# Minibinder mutations against a bacterial metal-sensing transcriptional repressor

A methionine one residue short of the C-terminus marked one end of the site on the target, a bacterial metal-sensing transcriptional repressor. From there, a hydrophobic strip ran along the target's helices, bordered by charged side chains. All structures and binding effects described here were predicted by computation and were not measured in an experiment.

Target sequence: MVQCCCKHKNIERSESEKKDLITRLNRVEGQIRGIKKMVEENIYCNDILIQTSAATAALNAFNRELLKQHLSSCVKEELEKGNDEVIAELVKTLEKMMK

Starting binder sequence: GGEPPEMSREEVEEIVERLREELRRKLAKHGLEAPESVVEALRRMLLRFKEWLKKQRGATEADAEKALEEYLDVIYAFINLFVEAAAARAAAAQ

Here is the predicted structure of the unmutated complex.
């Protein structure tokens, strides 16, 4: 939870932003279902690993989009108020995402 | 595994200077100067990326380039947002 970003306040998303995020998650869900099916069918290990890598990449792309939305809402509001402390918190958030 | 790809301090500073110039150019359109505190935050972001990259066992140079590109995409989004916020603040002060 980023304290400078509205004290744990819900973020209102535009319909297109919400749709994009959910579409990304639906794709990952489908990829996970496919991987489960490959395991059940004894598919060659390398093919499963390739699909797992693709799912991981898709989830990472989702994380980046979610962070960009956070920037455009909560972070923007704080910067417009002159509350530059949010920059230090963004640096920490980026560090957490790289783990 | 092999040794992870490495990003030199000189490469970090080259990227920081590119980001500083972009920030300065965009702020200048609004009569504003680039705050050193923001440039330092950008430097910290790149130095953290450098440290992270050292830990990526098995990563190729192509993996490192892609990771940097993706990381920079977020940083450029921040720069654009900061410029918008600073411009809005300056306009409100007039």
């Amino acid at each position: 939870m980023v304290q400078c970003c509205c004290k744990h306040k819900n973020i209102e998303r535009s319909e297109s932003e919400k749709k994009d995020l959910i579409t990304r998650l639906n794709r990952v869900e489908g990829q996970i279902r496919g991987i489960k099916k490959m395991v059940e069918e004894n598919i060659y290990c390398n093919d499963i690993l390739i699909q797992t890598s693709a799912a991981t990449a898709a989830l990472n792309a989702f994380n980046r989009e979610l962070l960009k939305q956070h920037l455009s809402s909560c972070v923007k509001e704080e910067l417009e108020k002159g509350n530059d402390e949010v920059i230090a918190e963004l640096v920490k958030t980026l560090e957490k995402m790289m783990k | 595994g092999g040794e992870p790809p490495e990003m030199s301090r000189e490469e970090v500073e080259e990227i920081v200077e590119r980001l500083r110039e972009e920030l300065r150019r965009k702020l200048a359109k609004h009569g504003l100067e680039a705050p050193e505190s923001v440039v330092e935050a950008l430097r910290r972001m790149l130095l953290r990326f450098k440290e992270w990259l050292k830990k990526q066992r098995g990563a190729t140079e192509a993996d490192a380039e892609k990771a940097l590109e993706e990381y920079l995409d977020v940083i450029y989004a921040f720069i654009n947002l900061f410029v918008e916020a600073a411009a809005a603040r300056a306009a409100a002060a007039q």

The starting binder met the site with two helices. On helix 2, Met45 and Trp52 lay against the strip, and Arg48 paired with target Glu95. On helix 3, Tyr71, Val74, Phe78, Leu81 and Phe82 formed a nonpolar face, while Glu70, Asp73 and Glu84 made salt bridges to target Arg64, Lys68 and Lys76, respectively. Each candidate was made by mutating the running best binder and was compared with it.

## Helix 2 and the target's C-terminal helix

Arg48His was predicted to be helpful. The arginine's salt bridge to target Glu95 gave way to a hydrogen bond with that residue's backbone, and the histidine rested against both Glu95 and Met98 of the target. Binder Phe49 also reached that methionine, so the added packing may have outweighed the lost charge pair. This candidate became the running best.

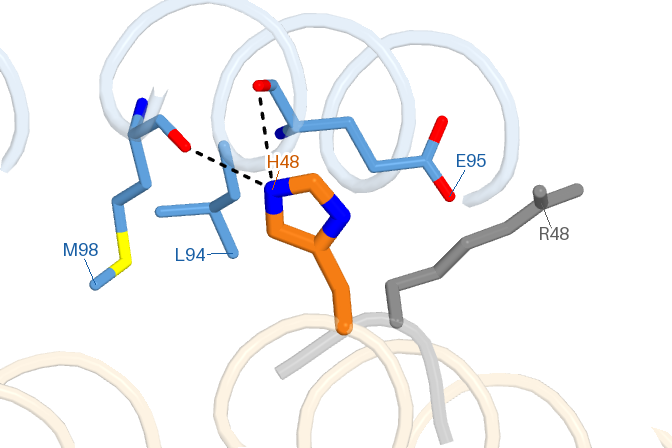
Arg48His beside target Leu94, Glu95 and Met98, with the old side chain in gray, the new one in orange and target residues in blue. Only one of the repeated predictions is pictured each time, with dashes for its possible hydrogen bonds; a bond that most other predictions lack is treated as absent in the text.

With Ala41Gly, predicted affinity decreased sharply. The alanine had only grazed target Ile87 and Val91, yet the glycine variant could not be placed reliably on the target. Such light contact hardly explained the result; glycine's flexibility may have destabilized helix 2. The alanine was retained.

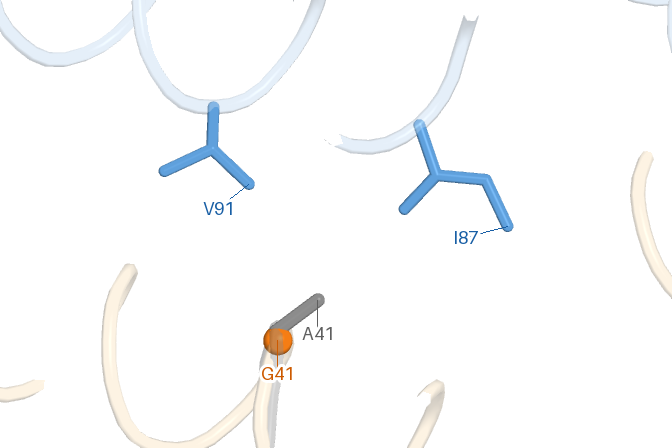
Ala41Gly laid onto the earlier design's pose, near target Ile87 and Val91.

Lys55Arg was predicted to be neutral. The lysine had no consistent partner on the target, whereas the arginine formed a hydrogen bond to the backbone of target Met98. A bond at the edge of the site may gain little over bonding to water. The running best was unchanged.

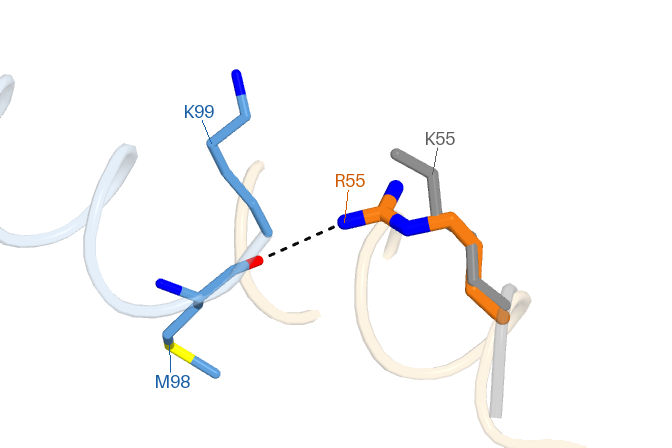
Lys55Arg with target Met98 and Lys99.

## Helix 3 around target Leu71 and Leu79

The predicted effect of Phe82Leu together with Ala85Glu was strongly negative. The phenylalanine had covered target Leu79 and Ile87, and the alanine had sat against target Leu79 and Glu80. The variant gave no dependable binding arrangement and was dropped. Either losing the ring or placing an acid beside target Glu80 could have been responsible.

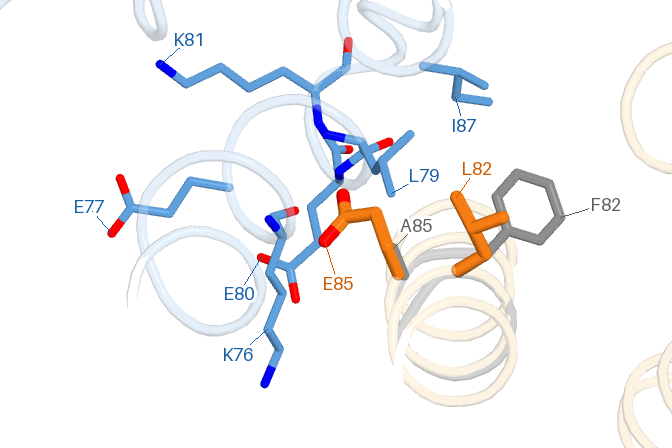
Phe82Leu and Ala85Glu laid onto the earlier design's pose, among target residues including Lys76, Leu79, Glu80 and Ile87.

A candidate combining Ala77Val and Ala86Met was predicted to bind better. Where the alanine at binder position 77 had just brushed target Leu71, valine packed against target Lys68 and Leu71. Binder Met86 reached target Leu79 from a position that had lacked a steady contact. Nearby, binder Ala88 met target Glu80, and binder Arg89 hydrogen-bonded to the backbone of target Leu79. Both mutations added nonpolar contact, so neither could be credited alone, and both were carried forward.

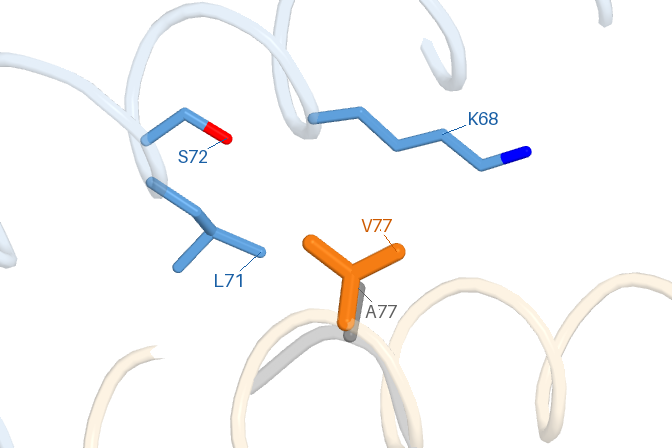
Ala77Val facing target Lys68, Leu71 and Ser72.

Phe82Ile was predicted to be highly deleterious and was discarded. Isoleucine touched the same target residues as phenylalanine, Leu79 and Ile87, although the distant salt bridge between binder Asp73 and target Lys68 disappeared. The local contacts did not explain so large a loss. Possibly the smaller, branched side chain seated the helix less well than the broad ring.

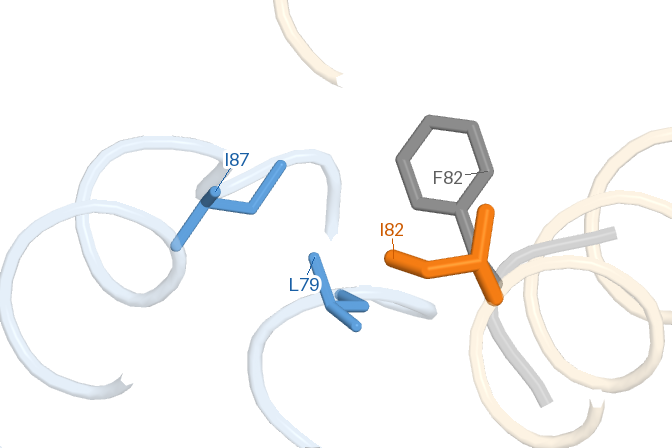
Phe82Ile against target Leu79 and Ile87.

## The surroundings of target Met98

Predicted affinity increased with His48Ile. In the running best, the histidine had hydrogen-bonded to the backbone of target Glu95 and Met98. Isoleucine gave up those bonds but still packed on both residues, while binder Phe49 lost contact with the methionine. Taken with Arg48His, this suggested that nonpolar packing mattered more here than polar pairing. Isoleucine entered the running best.

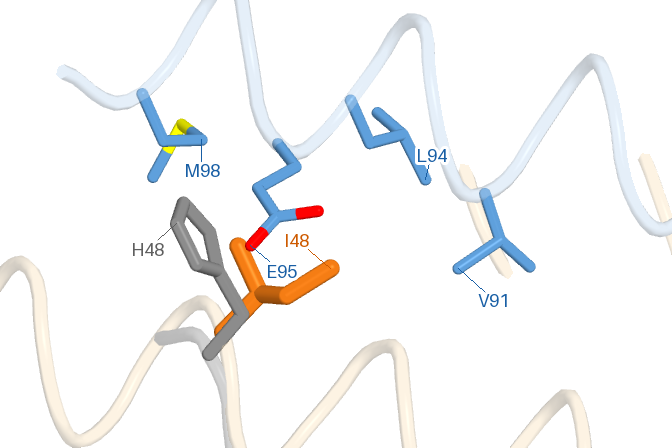
His48Ile with target Val91, Leu94, Glu95 and Met98.

Lys55Arg, tried on this new background, left predicted affinity about the same. Arginine again bonded to the backbone of target Met98, where lysine had made no lasting contact, and binder Ile48 picked up target Leu94. The extra contacts brought no clear advantage, and lysine stayed.

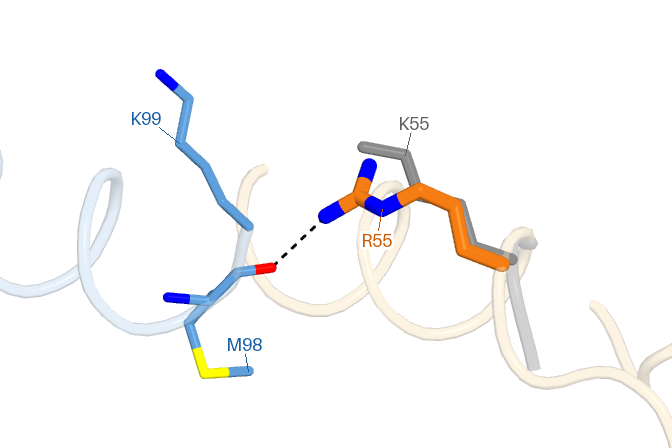
Lys55Arg shown next to target Met98 and Lys99.

## The two ends of the hydrophobic strip

Together, Trp52Leu and Leu81Asn were predicted to be harmless. The tryptophan had packed on target Met98, whereas leucine only skimmed target Met97 and Met98. At binder position 81, asparagine exchanged contacts with target Leu71 and Val75 for a hydrogen bond to target Ser72, and stayed against target Lys76. Elsewhere, binder Met45 and Tyr71 lost some packing, while binder Ile48, Phe49 and Glu51 gained some. Gains and losses may have cancelled, and neither mutation was kept.

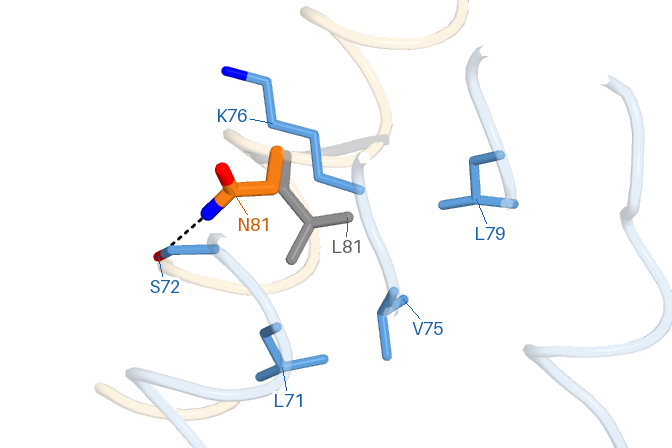
Leu81Asn among target Leu71, Ser72, Val75, Lys76 and Leu79.

For Leu81Val, the predicted effect was positive. Valine kept the leucine's contacts with target Leu71 and Lys76 but no longer reached target Val75. No new contact accounted for the gain, though a compact nonpolar side chain may have fitted more comfortably between the helices. This candidate became the running best.

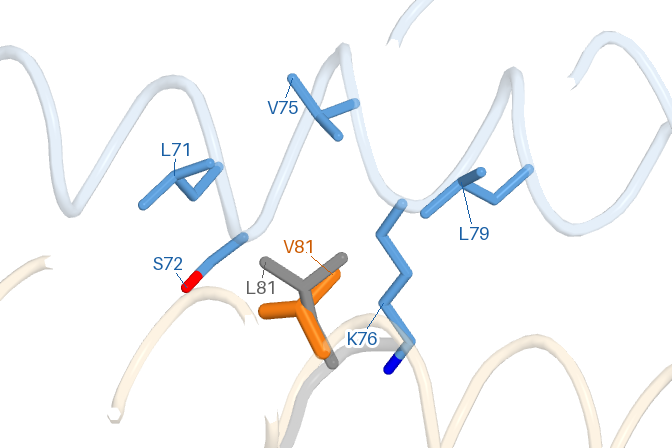
Leu81Val among target Leu71, Ser72, Val75, Lys76 and Leu79.

The candidate with Arg44Val and Ala85Ile was predicted to bind far worse. Valine touched target Val91, as the arginine had. Isoleucine extended the alanine's contacts with target Leu79 and Glu80 to target Lys76. Packing also shifted farther away: binder Met45 left target Leu90 and Val91, and binder Tyr71 left target Met98, while binder Ile48, Glu51 and Trp52 gained contacts. Bulk at position 85 may have displaced the binder, but this candidate did not separate the two mutations. Both were dropped.

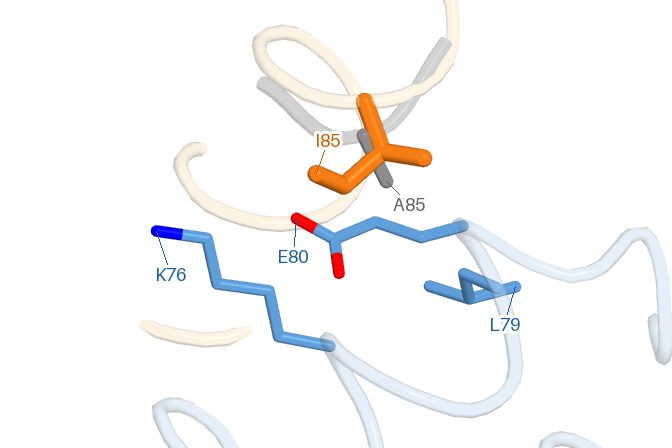
Ala85Ile beside target Lys76, Leu79 and Glu80.

Met45Phe with Glu70Gln had a neutral predicted effect. The methionine had spanned target Leu90, Val91 and Leu94, of which phenylalanine kept only the last. Glutamine replaced the salt bridge to target Arg64 with a hydrogen bond. A new salt bridge from binder Arg44 to target Glu95, and packing of binder Ile48 on target Leu94, may have compensated. The running best stood.

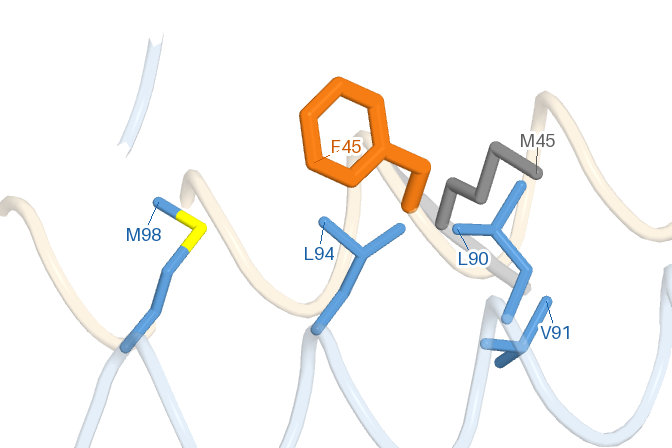
Met45Phe over target Leu90, Val91, Leu94 and Met98.

## The rim at target Lys76 and Glu80

Ala85Lys was predicted to be very harmful. Lysine kept the alanine's contacts with target Leu79 and Glu80 and formed a salt bridge to the latter, but it also brought positive charge close to target Lys76. Binder Val81 lost target Leu71, and binder Arg89 lost target Gly82. Crowding and repulsion probably outweighed the new charge pair, and the mutation was rejected.

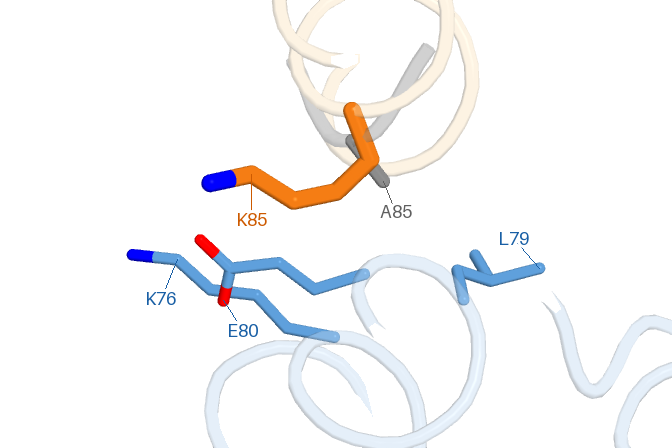
Ala85Lys with target Lys76, Leu79 and Glu80.

When Arg44Val accompanied Ala85Lys, predicted affinity decreased greatly relative to the running best. Valine preserved the arginine's contact with target Val91, and lysine again paired with target Glu80 while lying near the like charge of target Lys76. Ala85Lys alone had been enough for a large loss, so the effect of Arg44Val remained unclear. Neither was carried forward.

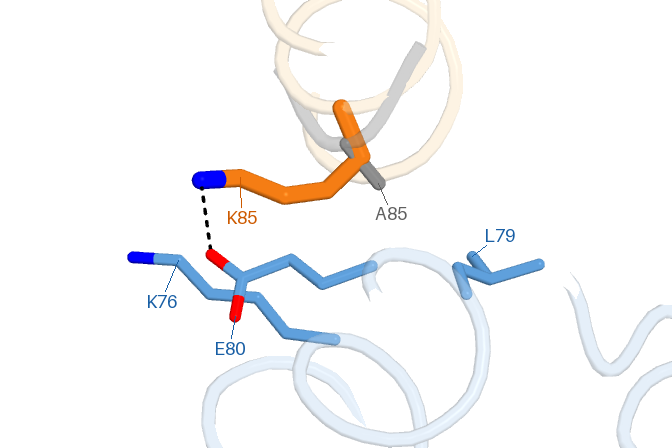
Ala85Lys from the paired candidate, near target Lys76, Leu79 and Glu80.

## The patch around target Ile87

Phe78Leu was predicted to be harmless. The ring had touched target Leu71, Ile87 and Leu90, and leucine held on to the two leucines. A smaller hydrophobic side chain apparently sufficed here, but phenylalanine remained in the running best.

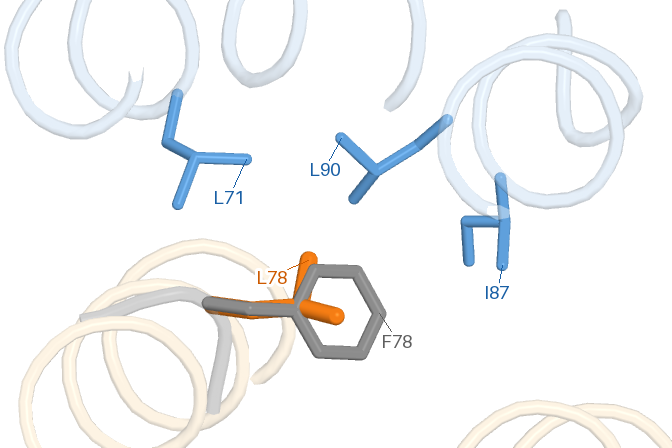
Phe78Leu with target Leu71, Ile87 and Leu90.

The Ala41Ile candidate was predicted to bind about as well as the running best. Isoleucine turned the alanine's glancing contacts with target Ile87 and Val91 into real packing. Binder Arg44 gained a salt bridge to target Glu95 and binder Ile48 reached target Leu94, but binder Met45 lost target Val91 and binder Phe82 lost target Leu79. The exchange seemed even, and the mutation was not adopted.

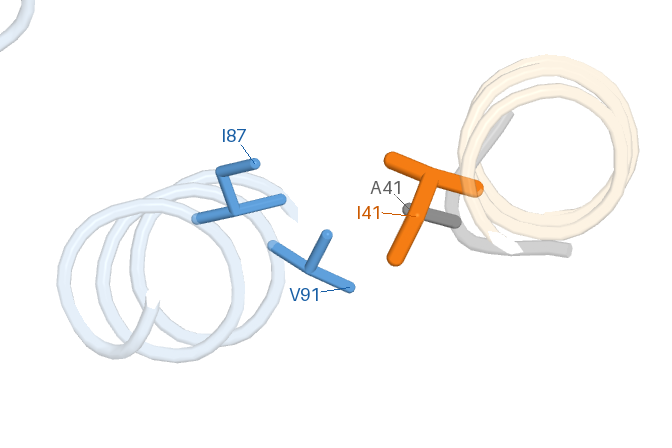
Ala41Ile facing target Ile87 and Val91.

Val38Leu made no appreciable difference to predicted affinity. Both side chains made only marginal contact with target Ile87, suggesting that this position lay too far out for the added length to matter. Valine was retained.

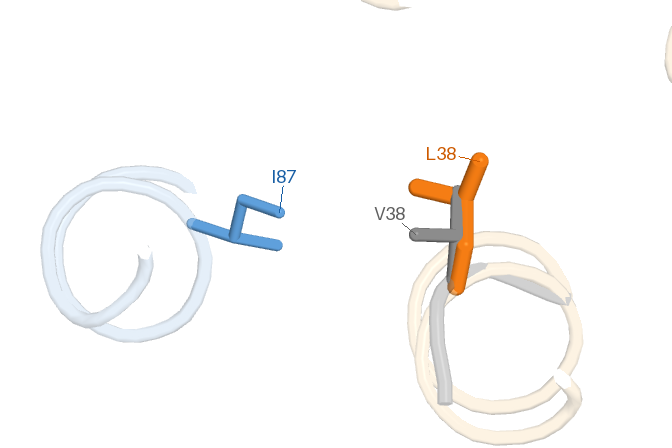
Val38Leu near target Ile87.

## The interface as a whole

The overall best design carried Arg48Ile, Ala77Val, Leu81Val and Ala86Met. It was predicted to bind far better than the starting binder, and its interface was modelled with confidence.

Final binder sequence: GGEPPEMSREEVEEIVERLREELRRKLAKHGLEAPESVVEALRRMLLIFKEWLKKQRGATEADAEKALEEYLDVIYVFINVFVEAMAARAAAAQ

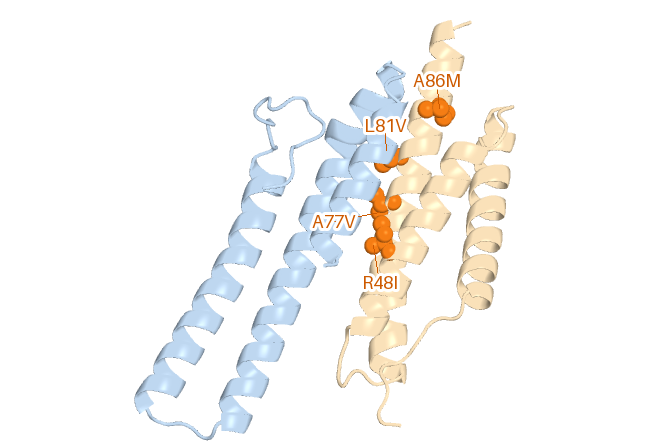
The whole final complex, with the target in pale blue, the binder in pale orange and side chains that differ from the start as orange spheres.

The predictions favored a binder that covered the target's hydrophobic strip with nonpolar side chains of suitable size. On helix 3, this meant an aromatic ring at position 82 against target Leu79 and Ile87, a compact valine at 81, phenylalanine or leucine at 78, and valine at 77 together with methionine at 86. On helix 2, isoleucine at 48 was preferred to histidine or arginine beside target Glu95 and Met98. Binder Met45 and Trp52 also covered the strip, though each accepted another hydrophobic residue within a paired mutation. Binder Glu70, Asp73 and Glu84 matched the target's basic edge, and binder Arg89 paired with target Asp84, but none was tested alone.

The changes to avoid, according to the predictions, were glycine at binder position 41, isoleucine at 82 and lysine at 85. Every candidate that removed the ring at 82 or enlarged the alanine at 85 was predicted to bind far worse, even when the new side chain added a salt bridge.